# Fitting an Antibody Fv to a HicB-like Antitoxin, Substitution by Substitution

An exposed tryptophan on a β-strand is the most distinctive residue of this site. It offers a binder a broad aromatic surface, and a crowd of acidic residues surrounds it. The target is a bacterial HicB-like antitoxin domain, the antitoxin half of a toxin-antitoxin system. The binder is an antibody Fv, with its heavy chain variable domain written HC and its light chain variable domain LC.

Target sequence: MKSYIFRVKIEPDEDTWHARVPELEDRGAATWGNSQEEALRNIQEVARMVIEEMLRDGEPIPEGVKVYNEPLVSVTV

Starting design: VH: EVQLVESGGGLVQPGKSLKLSCEASGFTFSDYGMHWVRQAPGRGLESVAYISSRGSSIKYADAVKGRFTVSRDNAKNLLFLQMNILKSEDTAMYYCARLDPDTGYWGQGTMVTVSS VL: DIQMTQSPSSLPASLGDRVTINCQASQDIGIHLNWYQQKPGKAPKLLIYYASKLADGVPSRFSGSGSGRDSSFTISSLESEDIGSYYCQQSYTKYPTFGPGTKLEIK

Computed backbone of the complex, before any changes:
Amino acid sequence: MKSYIFRVKIEPDEDTWHARVPELEDRGAATWGNSQEEALRNIQEVARMVIEEMLRDGEPIPEGVKVYNEPLVSVTV
Amino acid sequence: EVQLVESGGGLVQPGKSLKLSCEASGFTFSDYGMHWVRQAPGRGLESVAYISSRGSSIKYADAVKGRFTVSRDNAKNLLFLQMNILKSEDTAMYYCARLDPDTGYWGQGTMVTVSS
Amino acid sequence: DIQMTQSPSSLPASLGDRVTINCQASQDIGIHLNWYQQKPGKAPKLLIYYASKLADGVPSRFSGSGSGRDSSFTISSLESEDIGSYYCQQSYTKYPTFGPGTKLEIK
């Protein structure tokens, strides 16, 4: 099991929210949502699909994406 | 169980006005941006208007800008399209839609016919 | 606005055929491409989102692929119930735009 860690930028866009992963943005890792929570859920799914496509194509994972061979947990305080 | 139900279509003469309504249910209407999409007979789908969840962001197709006004009443779960100065090229099925990045919900449409 | 094009505009095909429809965007939209099916007299129905993910209840004979500016949609073995029009739609922005459509007919 591998974990891929990257930062997400979430910014308001009028009364919607834009979300992106800077390290994967040139591969389409950007989306939007009607709320901050929706945008965060959407960018997680989009980023997963981007990484899966890169792995299928044999493309190297960008240096700014941290890769671990173990499950990880994040906590926001 | 998302349901969108349009009403207010009909036959009108060029230069006249018509107001469409869409009643939403099965989701928290005030949390979502909404769309009007039209389809002329035998033609493709064309986005007409967008209004954000609280109405602070609005966009129109160039063909309707200045003639159509989209609005919403979040307390009543209603979306509206005020169509002024109607032209024969506005003849179409008008759909109320909620178009998110990963899904799309559509009503059955209401037919607007603009004819002399 | 992001302009969408589609080819072919009309597609006669036989039952059992593999059918492919192409879509192009005027800019890079990543994987933010949806596919709709519309049967005569009905509202559009979402088949594919994020370029390749099947919407709930959509048969596995439908598939999509692509990213960036170019995407494609495939029916692996055409069935009579697949007759209708097919539209690509960019979901890259909150202001969606649609391809001009492909009319799929039995020849």
């Amino acid at each position: 099991m591998k974990s891929y860690i990257f930062r997400v930028k979430i910014e308001p866009d009028e009364d919607t929210w834009h979300a992106r992963v800077p390290e994967l943005e040139d591969r389409g890792a950007a989306t939007w949502g009607n709320s901050q929570e929706e945008a965060l859920r959407n960018i997680q799914e989009v980023a997963r699909m981007v990484i899966e496509e890169m792995l299928r194509d044999g493309e190297p994972i960008p240096e700014g994406v941290k890769v671990y061979n173990e499950p990880l947990v994040s906590v926001t305080v | 169980e998302v349901q969108l139900v349009e009403s207010g279509g009909g036959l009108v003469q060029p230069g006249k006005s018509l107001k469409l309504s869409c009643e939403a249910s099965g989701f928290t209407f005030s949390d979502y941006g909404m769309h009007w999409v039209r389809q002329a007979p035998g033609r493709g789908l064309e986005s007409v208007a967008y209004i954000s969840s609280r109405g602070s962001s609005i966009k129109y197709a160039d063909a309707v800008k200045g003639r159509f006004t989209v609005s919403r009443d979040n307390a009543k779960n209603l979306l509206f399209l005020q169509m002024n100065i109607l032209k024969s090229e506005d003849t179409a099925m008008y759909y109320c839609a909620r178009l998110d990045p990963d899904t799309g919900y559509w009503g059955q449409g209401t037919m607007v016919t603009v004819s002399s | 606005d992001i302009q969408m094009t589609q080819s072919p505009s009309s597609l006669p095909a036989s039952l059992g055929d593999r059918v492919t429809i192409n879509c192009q965007a005027s800019q890079d939209i990543g994987i933010h491409l949806n596919w709709y099916q519309q049967k005569p007299g009905k509202a559009p129905k979402l088949l594919i989102y994020y370029a390749s993910k099947l919407a709930d209840g959509v048969p596995s004979r439908f598939s999509g692929s692509g990213s960036g500016r170019d995407s494609s949609f495939t029916i692996s073995s055409l069935e009579s119930e697949d007759i209708g029009s097919y539209y690509c739609q960019q979901s890259y922005t909150k202001y969606p735009t649609f391809g001009p459509g492909t009319k799929l007919e039995i020849k």

Residues are numbered sequentially along each chain as shown. Every structure and every outcome here is a structure prediction model's view of the interface, not a laboratory measurement.

In the starting design, the tryptophan, W32, is held by HC P101 and by backbone hydrogen bonds from LC S91 and T93. LC K94 reaches the acidic pair D13 and E14. The second heavy chain loop (CDR-H2) faces E14 and D15, while LC I31, Y50 and K53 cover a helix through E45, V46 and M49. Each variant below is compared with the working design, the best found up to that point.

## HC S52I + S53T

This variant is predicted to be harmful, so the starting design remains the working design. Both residues lie in CDR-H2, where S52 hydrogen-bonds to target D15 and S53 only grazes it. Isoleucine cannot make a side-chain hydrogen bond, but neither new side chain is placed with confidence. The contacts do not show which substitution is responsible.

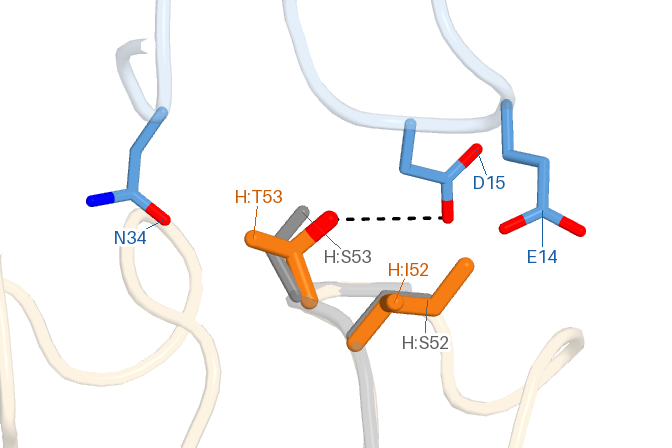
HC S52I and S53T near target E14, D15 and N34, with the old side chains in gray, the new ones in orange and the target's residues in blue. In every panel, a dashed line is a polar contact in that particular model; a bond that most other predictions lack is treated as absent in the text.

## HC D31R + Y32Q

Predicted to be harmful, this pair is not carried forward. In CDR-H1, Y32 packs against target N34, and D31 sits at the edge of the same residue. The replacements have no reliable modelled position. Glutamine lacks tyrosine's aromatic ring, so lost packing on N34 is a plausible cause, though D31R may contribute.

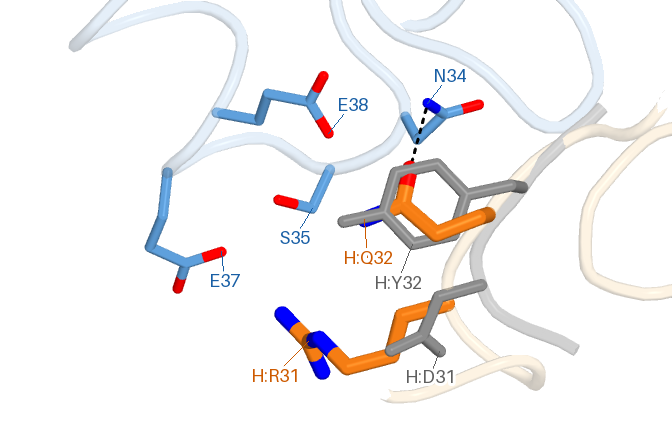
HC Y32Q and D31R beside target N34, S35, E37 and E38.

## LC K53N + S91L

The model rates this variant as damaging, and the working design stands. K53, in CDR-L2, forms a salt bridge with target E45 and packs on M49; S91, in CDR-L3, gives W32 a backbone hydrogen bond. Asparagine has no charge to offer E45, and leucine is much bulkier than serine. Either could explain the loss, and the new side chains are too uncertain to decide between them.

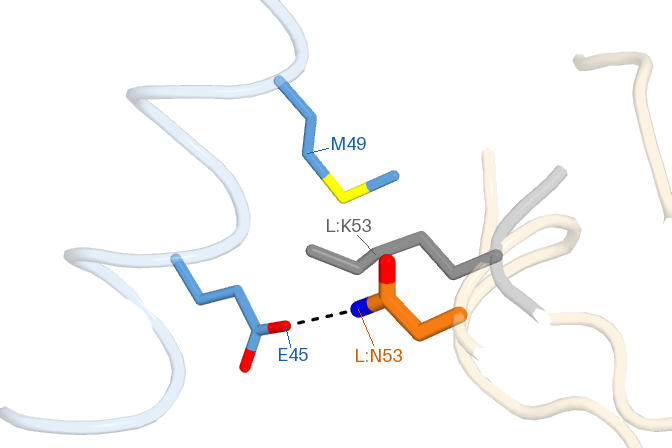
LC K53N near target E45 and M49.

## LC S91F

On its own, this substitution is predicted to be severely damaging, and it is dropped. S91 contributes through its backbone, which bonds to target W32, while its side chain is small. Phenylalanine brings a large ring to that spot, and its position is not confidently predicted. The likeliest reading is that the added bulk does not fit here.

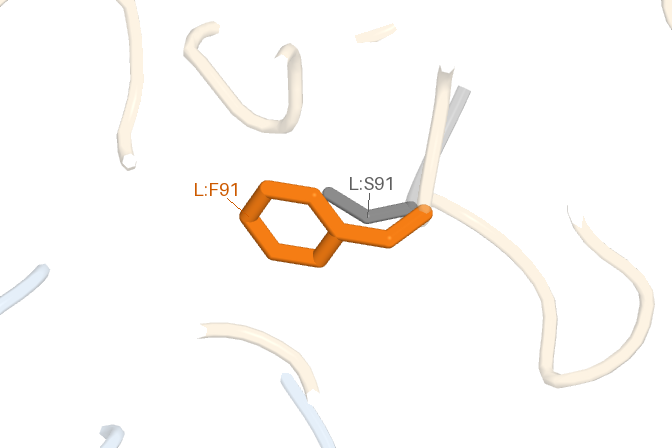
LC S91F, with no target residue close enough to be drawn.

## LC I31Y + Y50H

Together these substitutions are predicted to be harmless, with no gain that would displace the working design. I31 (CDR-L1) packs on target V46 and M49; as tyrosine it touches M49, V50 and E53 and adds hydrogen bonds to E53 and to the backbone of M49. Y50 (CDR-L2) packs on E45, V46 and M49; as histidine it keeps E45 and M49 but loses V46. The new contacts of one residue may offset the smaller footprint of the other.

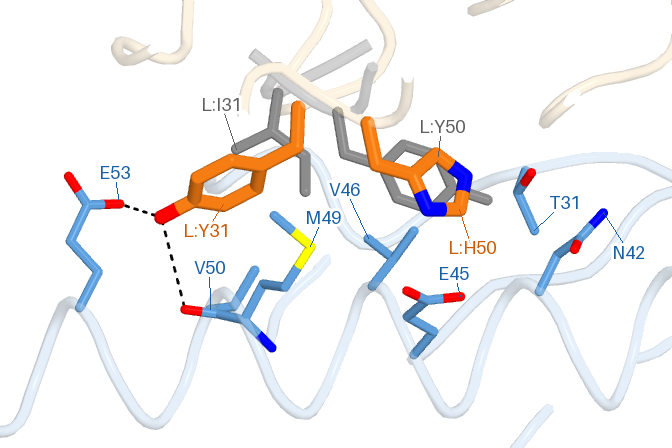
LC Y50H and I31Y over target T31, N42, E45, V46, M49, V50 and E53.

## LC H32F + K94P

This variant is predicted to be severely harmful, and the working design is unchanged. H32 hydrogen-bonds to the backbone of target A30 and packs on T31. K94 does more: salt bridges with D13 and E14, hydrogen bonds to T16 and to the backbone of D13, and packing on T16 and W32. Proline has no positive charge to answer those acids, which probably accounts for much of the damage. The share due to H32F is unknown.

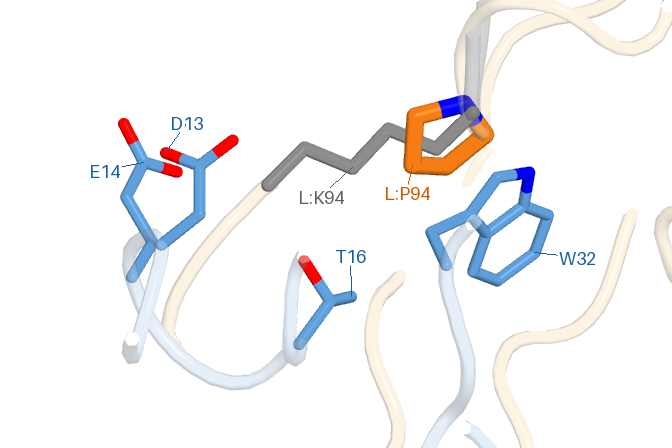
LC K94P among target D13, E14, T16 and W32.

## LC G30Y

Here the substitution is predicted to be helpful, and the variant becomes the working design. G30, in CDR-L1, has no side chain and merely brushes target G28. Y30 packs on R27 and G28, and neighboring H32 now hydrogen-bonds to the backbone of G28 and packs on V46. A large aromatic side chain appears to cover surface that glycine leaves bare.

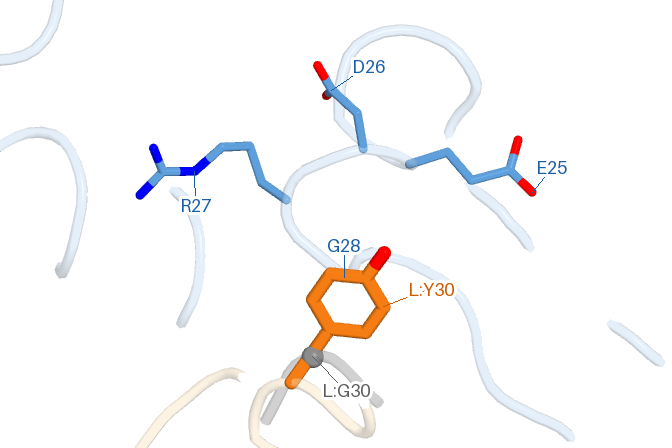
LC G30Y against target E25, D26, R27 and G28.

## HC D100Y

A large loss is predicted: the substitution is severely damaging and is not kept. D100, in CDR-H3, hydrogen-bonds to target N34 but also sits near E38, a residue of the same negative charge. Tyrosine removes that clash of charges, so charge alone cannot explain the result. Its much greater size is the more likely problem, although its modelled position is uncertain.

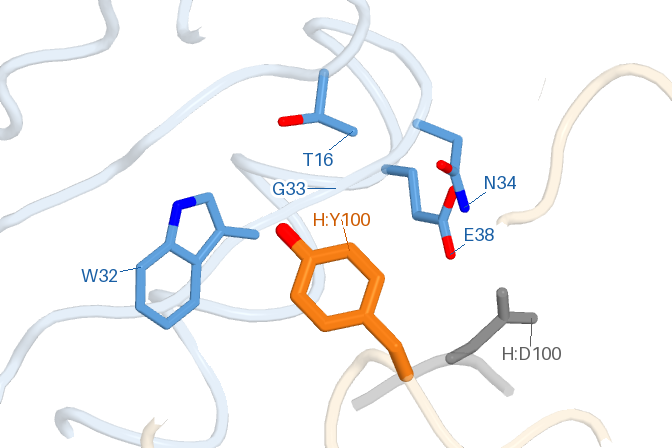
HC D100Y near target T16, W32, G33, N34 and E38.

## HC S52A + LC S52K

This pair, one substitution on each chain, is predicted to be advantageous, and both enter the working design. HC A52 gives up serine's hydrogen bond to target D15 but still packs there, while HC Y50 and the backbone of S53 gain hydrogen bonds to D15. HC G33 and R54 lose their backbone bonds, to N34 and D15 respectively. LC K52 now packs on M49 and forms a salt bridge with E53, despite lying close to the like-charged R56. Lysine's attraction to E53 is a reasonable source of benefit, but the two substitutions are not separated.

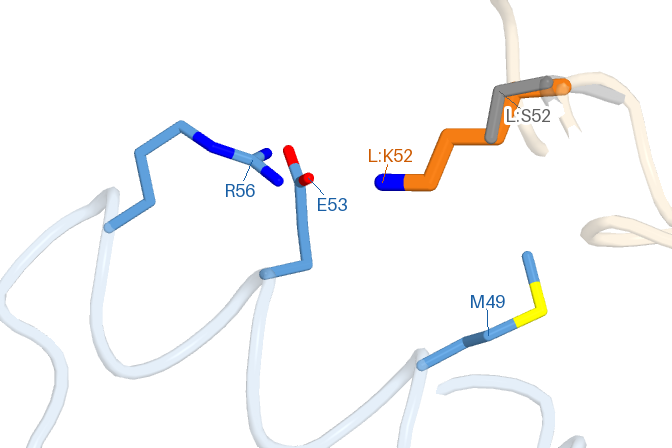
LC S52K near target M49, E53 and R56.

## HC L99F + D100N

Also predicted to be advantageous, this pair is carried forward. Both residues are in CDR-H3. L99 touches target W32 only lightly, and F99 lightly meets both W32 and N34. N100 keeps the hydrogen bond to N34 and adds one to E38. Asparagine is close to aspartate in size but uncharged, so it may sit more comfortably beside an acid; how much F99 adds is not yet clear.

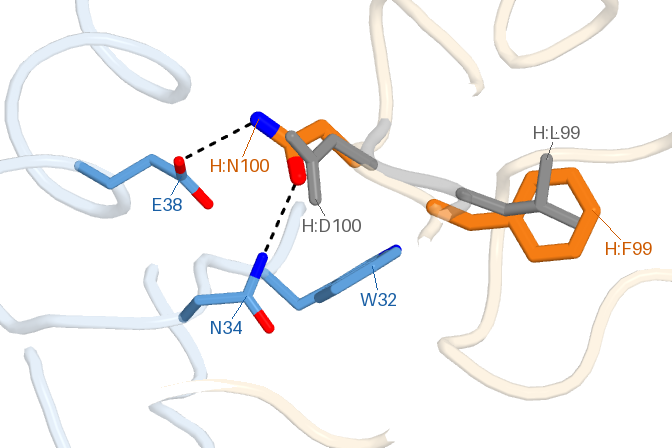
HC D100N and L99F near target W32, N34 and E38.

## LC K94R + Y95L

The prediction for this variant is severely harmful, and the working design stays in place. K94 holds salt bridges with target D13, E14 and D15 as well as contacts with T16 and W32, while Y95 lightly touches E14. Arginine keeps the positive charge, so loss of charge is not the explanation. Arginine's different shape or the loss of tyrosine's ring could be at fault, and with neither new side chain confidently placed, the contacts leave the question open.

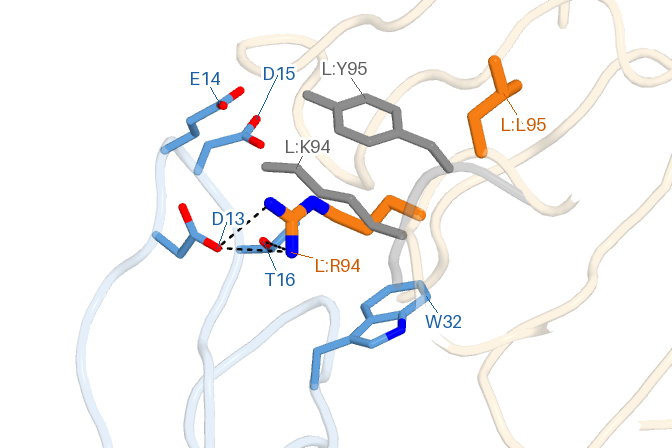
LC K94R and Y95L near target D13, E14, D15, T16 and W32.

## HC F99S

Reducing this side chain to serine is predicted to be severely damaging, and F99 is retained. S99 makes a backbone hydrogen bond to target N34, but HC N100 loses its own bond to N34. On the light chain, K94 loses its salt bridge with D13 while K53 gains one with E45. Serine is small and polar where phenylalanine is large and aromatic, which may matter here, though F99's light contacts alone do not account for so large a drop.

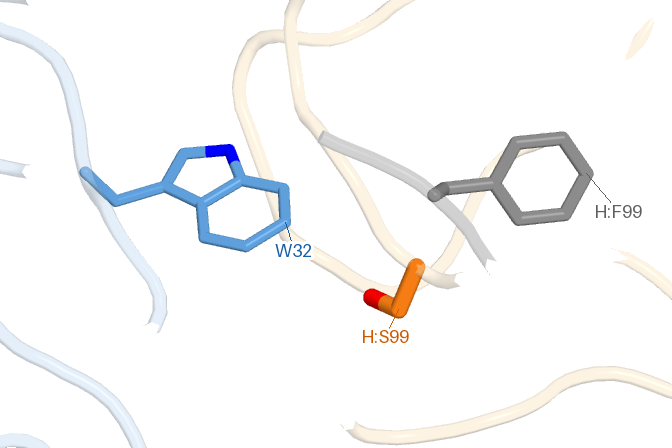
HC F99S near target W32.

## HC Y32N + LC Y50S

This variant is predicted to be harmful, leaving the working design as it was. HC N32 still packs on target N34 and even adds a hydrogen bond to it. LC S50, by contrast, keeps only M49 of the three residues Y50 covers, losing E45 and V46. Serine's small size makes that lost coverage a likely contributor, but the trial does not isolate it.

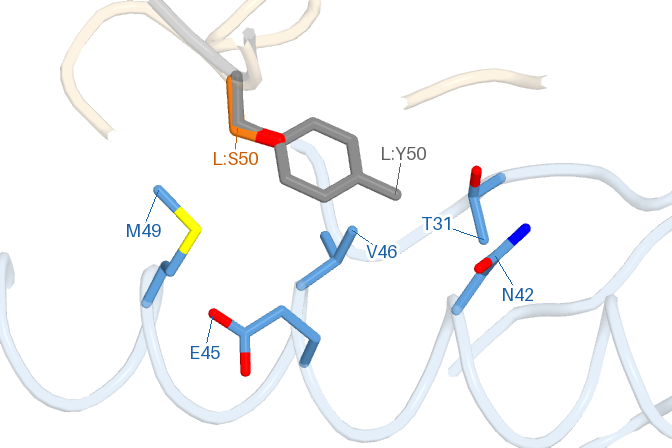
LC Y50S near target T31, N42, E45, V46 and M49.

## LC I31Y + S91W

Severe damage is predicted for this pair, and neither substitution is adopted. Y31 packs on target M49, V50 and E53, where I31 reaches only M49, and K52 forms a salt bridge with E53. W91 even keeps the backbone hydrogen bond to W32. Yet H32 loses its packing on T31 and V46. The bulk of tryptophan in place of serine is the likelier cause, since the listed contacts of Y31 are not poorer.

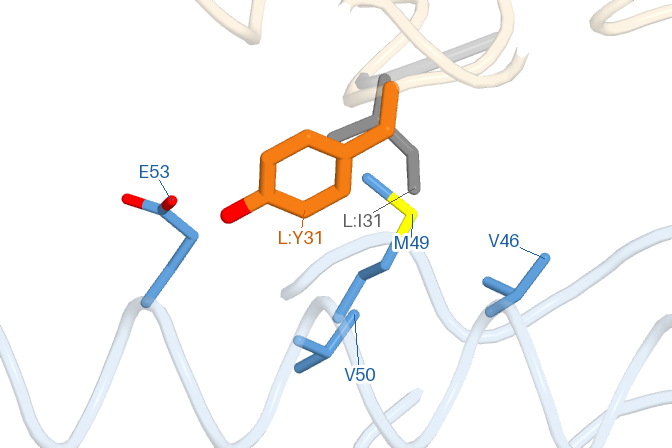
LC I31Y near target V46, M49, V50 and E53.

## HC F99I

Isoleucine at this position is predicted to be harmful, so F99 stays. I99 lightly touches target W32 but no longer N34, and neighboring N100 loses its hydrogen bond to E38. Isoleucine is nonpolar like phenylalanine but has no aromatic ring, which suggests that greasiness alone is not enough here.

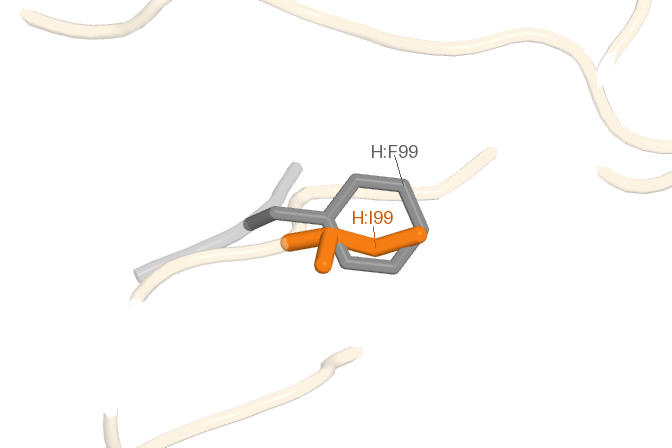
HC F99I, with no target residue close enough to be drawn.

## HC P101A + LC Y30D

These two substitutions are predicted to be tolerated, but they bring no improvement and are not carried forward. HC A101 still packs on target W32, as P101 does. LC D30 keeps its packing on G28 and loses R27. LC Y49 gains a hydrogen bond to E45, while H32 loses V46. Because each replacement preserves part of the original contact, the small net effect is understandable.

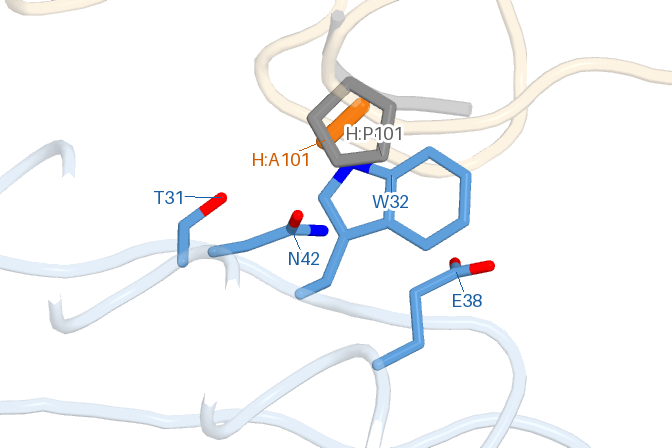
HC P101A near target T31, W32, E38 and N42.

## HC S57N + LC Y50I

The model finds this variant harmful, and the working design holds. HC N57 keeps the hydrogen bond to target E14 and adds packing on it. LC I50 covers E45 and M49 but loses V46, and nearby I31 and H32 give up M49 and T31. A new hydrogen bond from LC Y49 to E45 does not make up the difference. Isoleucine lacks tyrosine's broad ring, a probable weakness, though S57N is not cleared of blame.

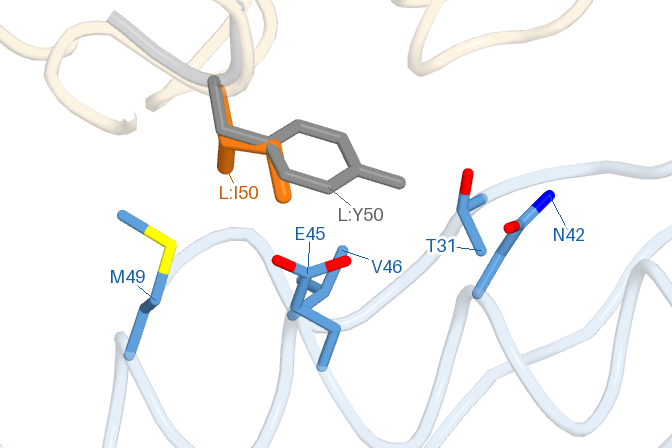
LC Y50I near target T31, N42, E45, V46 and M49.

## HC A52V

Valine here is predicted to be helpful, and it joins the working design. A52 packs on target D15 alone; V52 packs on both E14 and D15, and the backbone of HC G33 gains a hydrogen bond to D15. Valine's larger nonpolar surface probably allows this wider contact, even beside two acids.

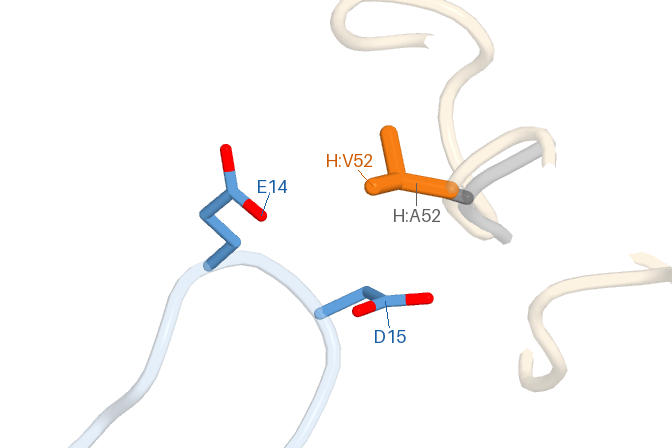
HC A52V near target E14 and D15.

## The design that emerges

The overall best is this final working design, which carries HC S52V, L99F and D100N with LC G30Y and S52K. It is predicted to be far better than the starting design, and its modelled interface is confident.

Final design: VH: EVQLVESGGGLVQPGKSLKLSCEASGFTFSDYGMHWVRQAPGRGLESVAYIVSRGSSIKYADAVKGRFTVSRDNAKNLLFLQMNILKSEDTAMYYCARFNPDTGYWGQGTMVTVSS VL: DIQMTQSPSSLPASLGDRVTINCQASQDIYIHLNWYQQKPGKAPKLLIYYAKKLADGVPSRFSGSGSGRDSSFTISSLESEDIGSYYCQQSYTKYPTFGPGTKLEIK

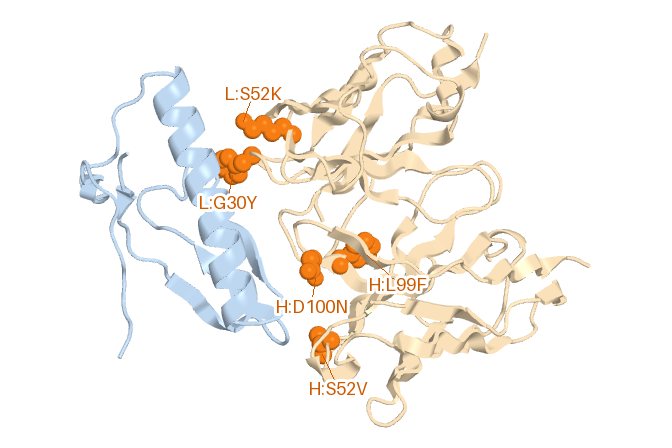
The whole final complex, with the target in pale blue, the binder in pale orange and the side chains that differ from the start as orange spheres.

## What this target wants from a binder

The predictions favor a binder that meets the acids with well-placed polar or positive groups and covers the remaining surface with side chains of the right size. Around W32, LC position 91 wants to stay small: leucine, phenylalanine and tryptophan all accompany losses, and phenylalanine does so alone. LC K94 is best left as lysine among D13, E14 and D15. Proline and arginine both fail there, though each was tried with a partner.

In CDR-H3, position 99 favors phenylalanine over serine or isoleucine. Position 100, facing N34 and E38, favors a compact, uncharged asparagine and strongly disfavors tyrosine. The benefit of asparagine was seen only together with L99F.

In CDR-H2, position 52 gains from valine over alanine against E14 and D15. The harm seen with isoleucine there came with S53T, so it does not rule out larger nonpolar side chains.

On the light chain, an aromatic residue at position 30 suits the loop at R27 and G28, although aspartate was tolerated alongside P101A. Tyrosine at position 50 looks worth keeping over E45, V46 and M49: serine and isoleucine accompany losses, while histidine was harmless with I31Y. Lysine at position 53 can pair with E45. Lysine at position 52 is promising near M49 and E53, but its salt bridge is absent from the final modelled contacts and its benefit was never isolated.

What to avoid, then, is bulk at LC 91 or HC 100, loss of the aromatic ring at HC 99, and exchange of LC K94, even for another positive residue.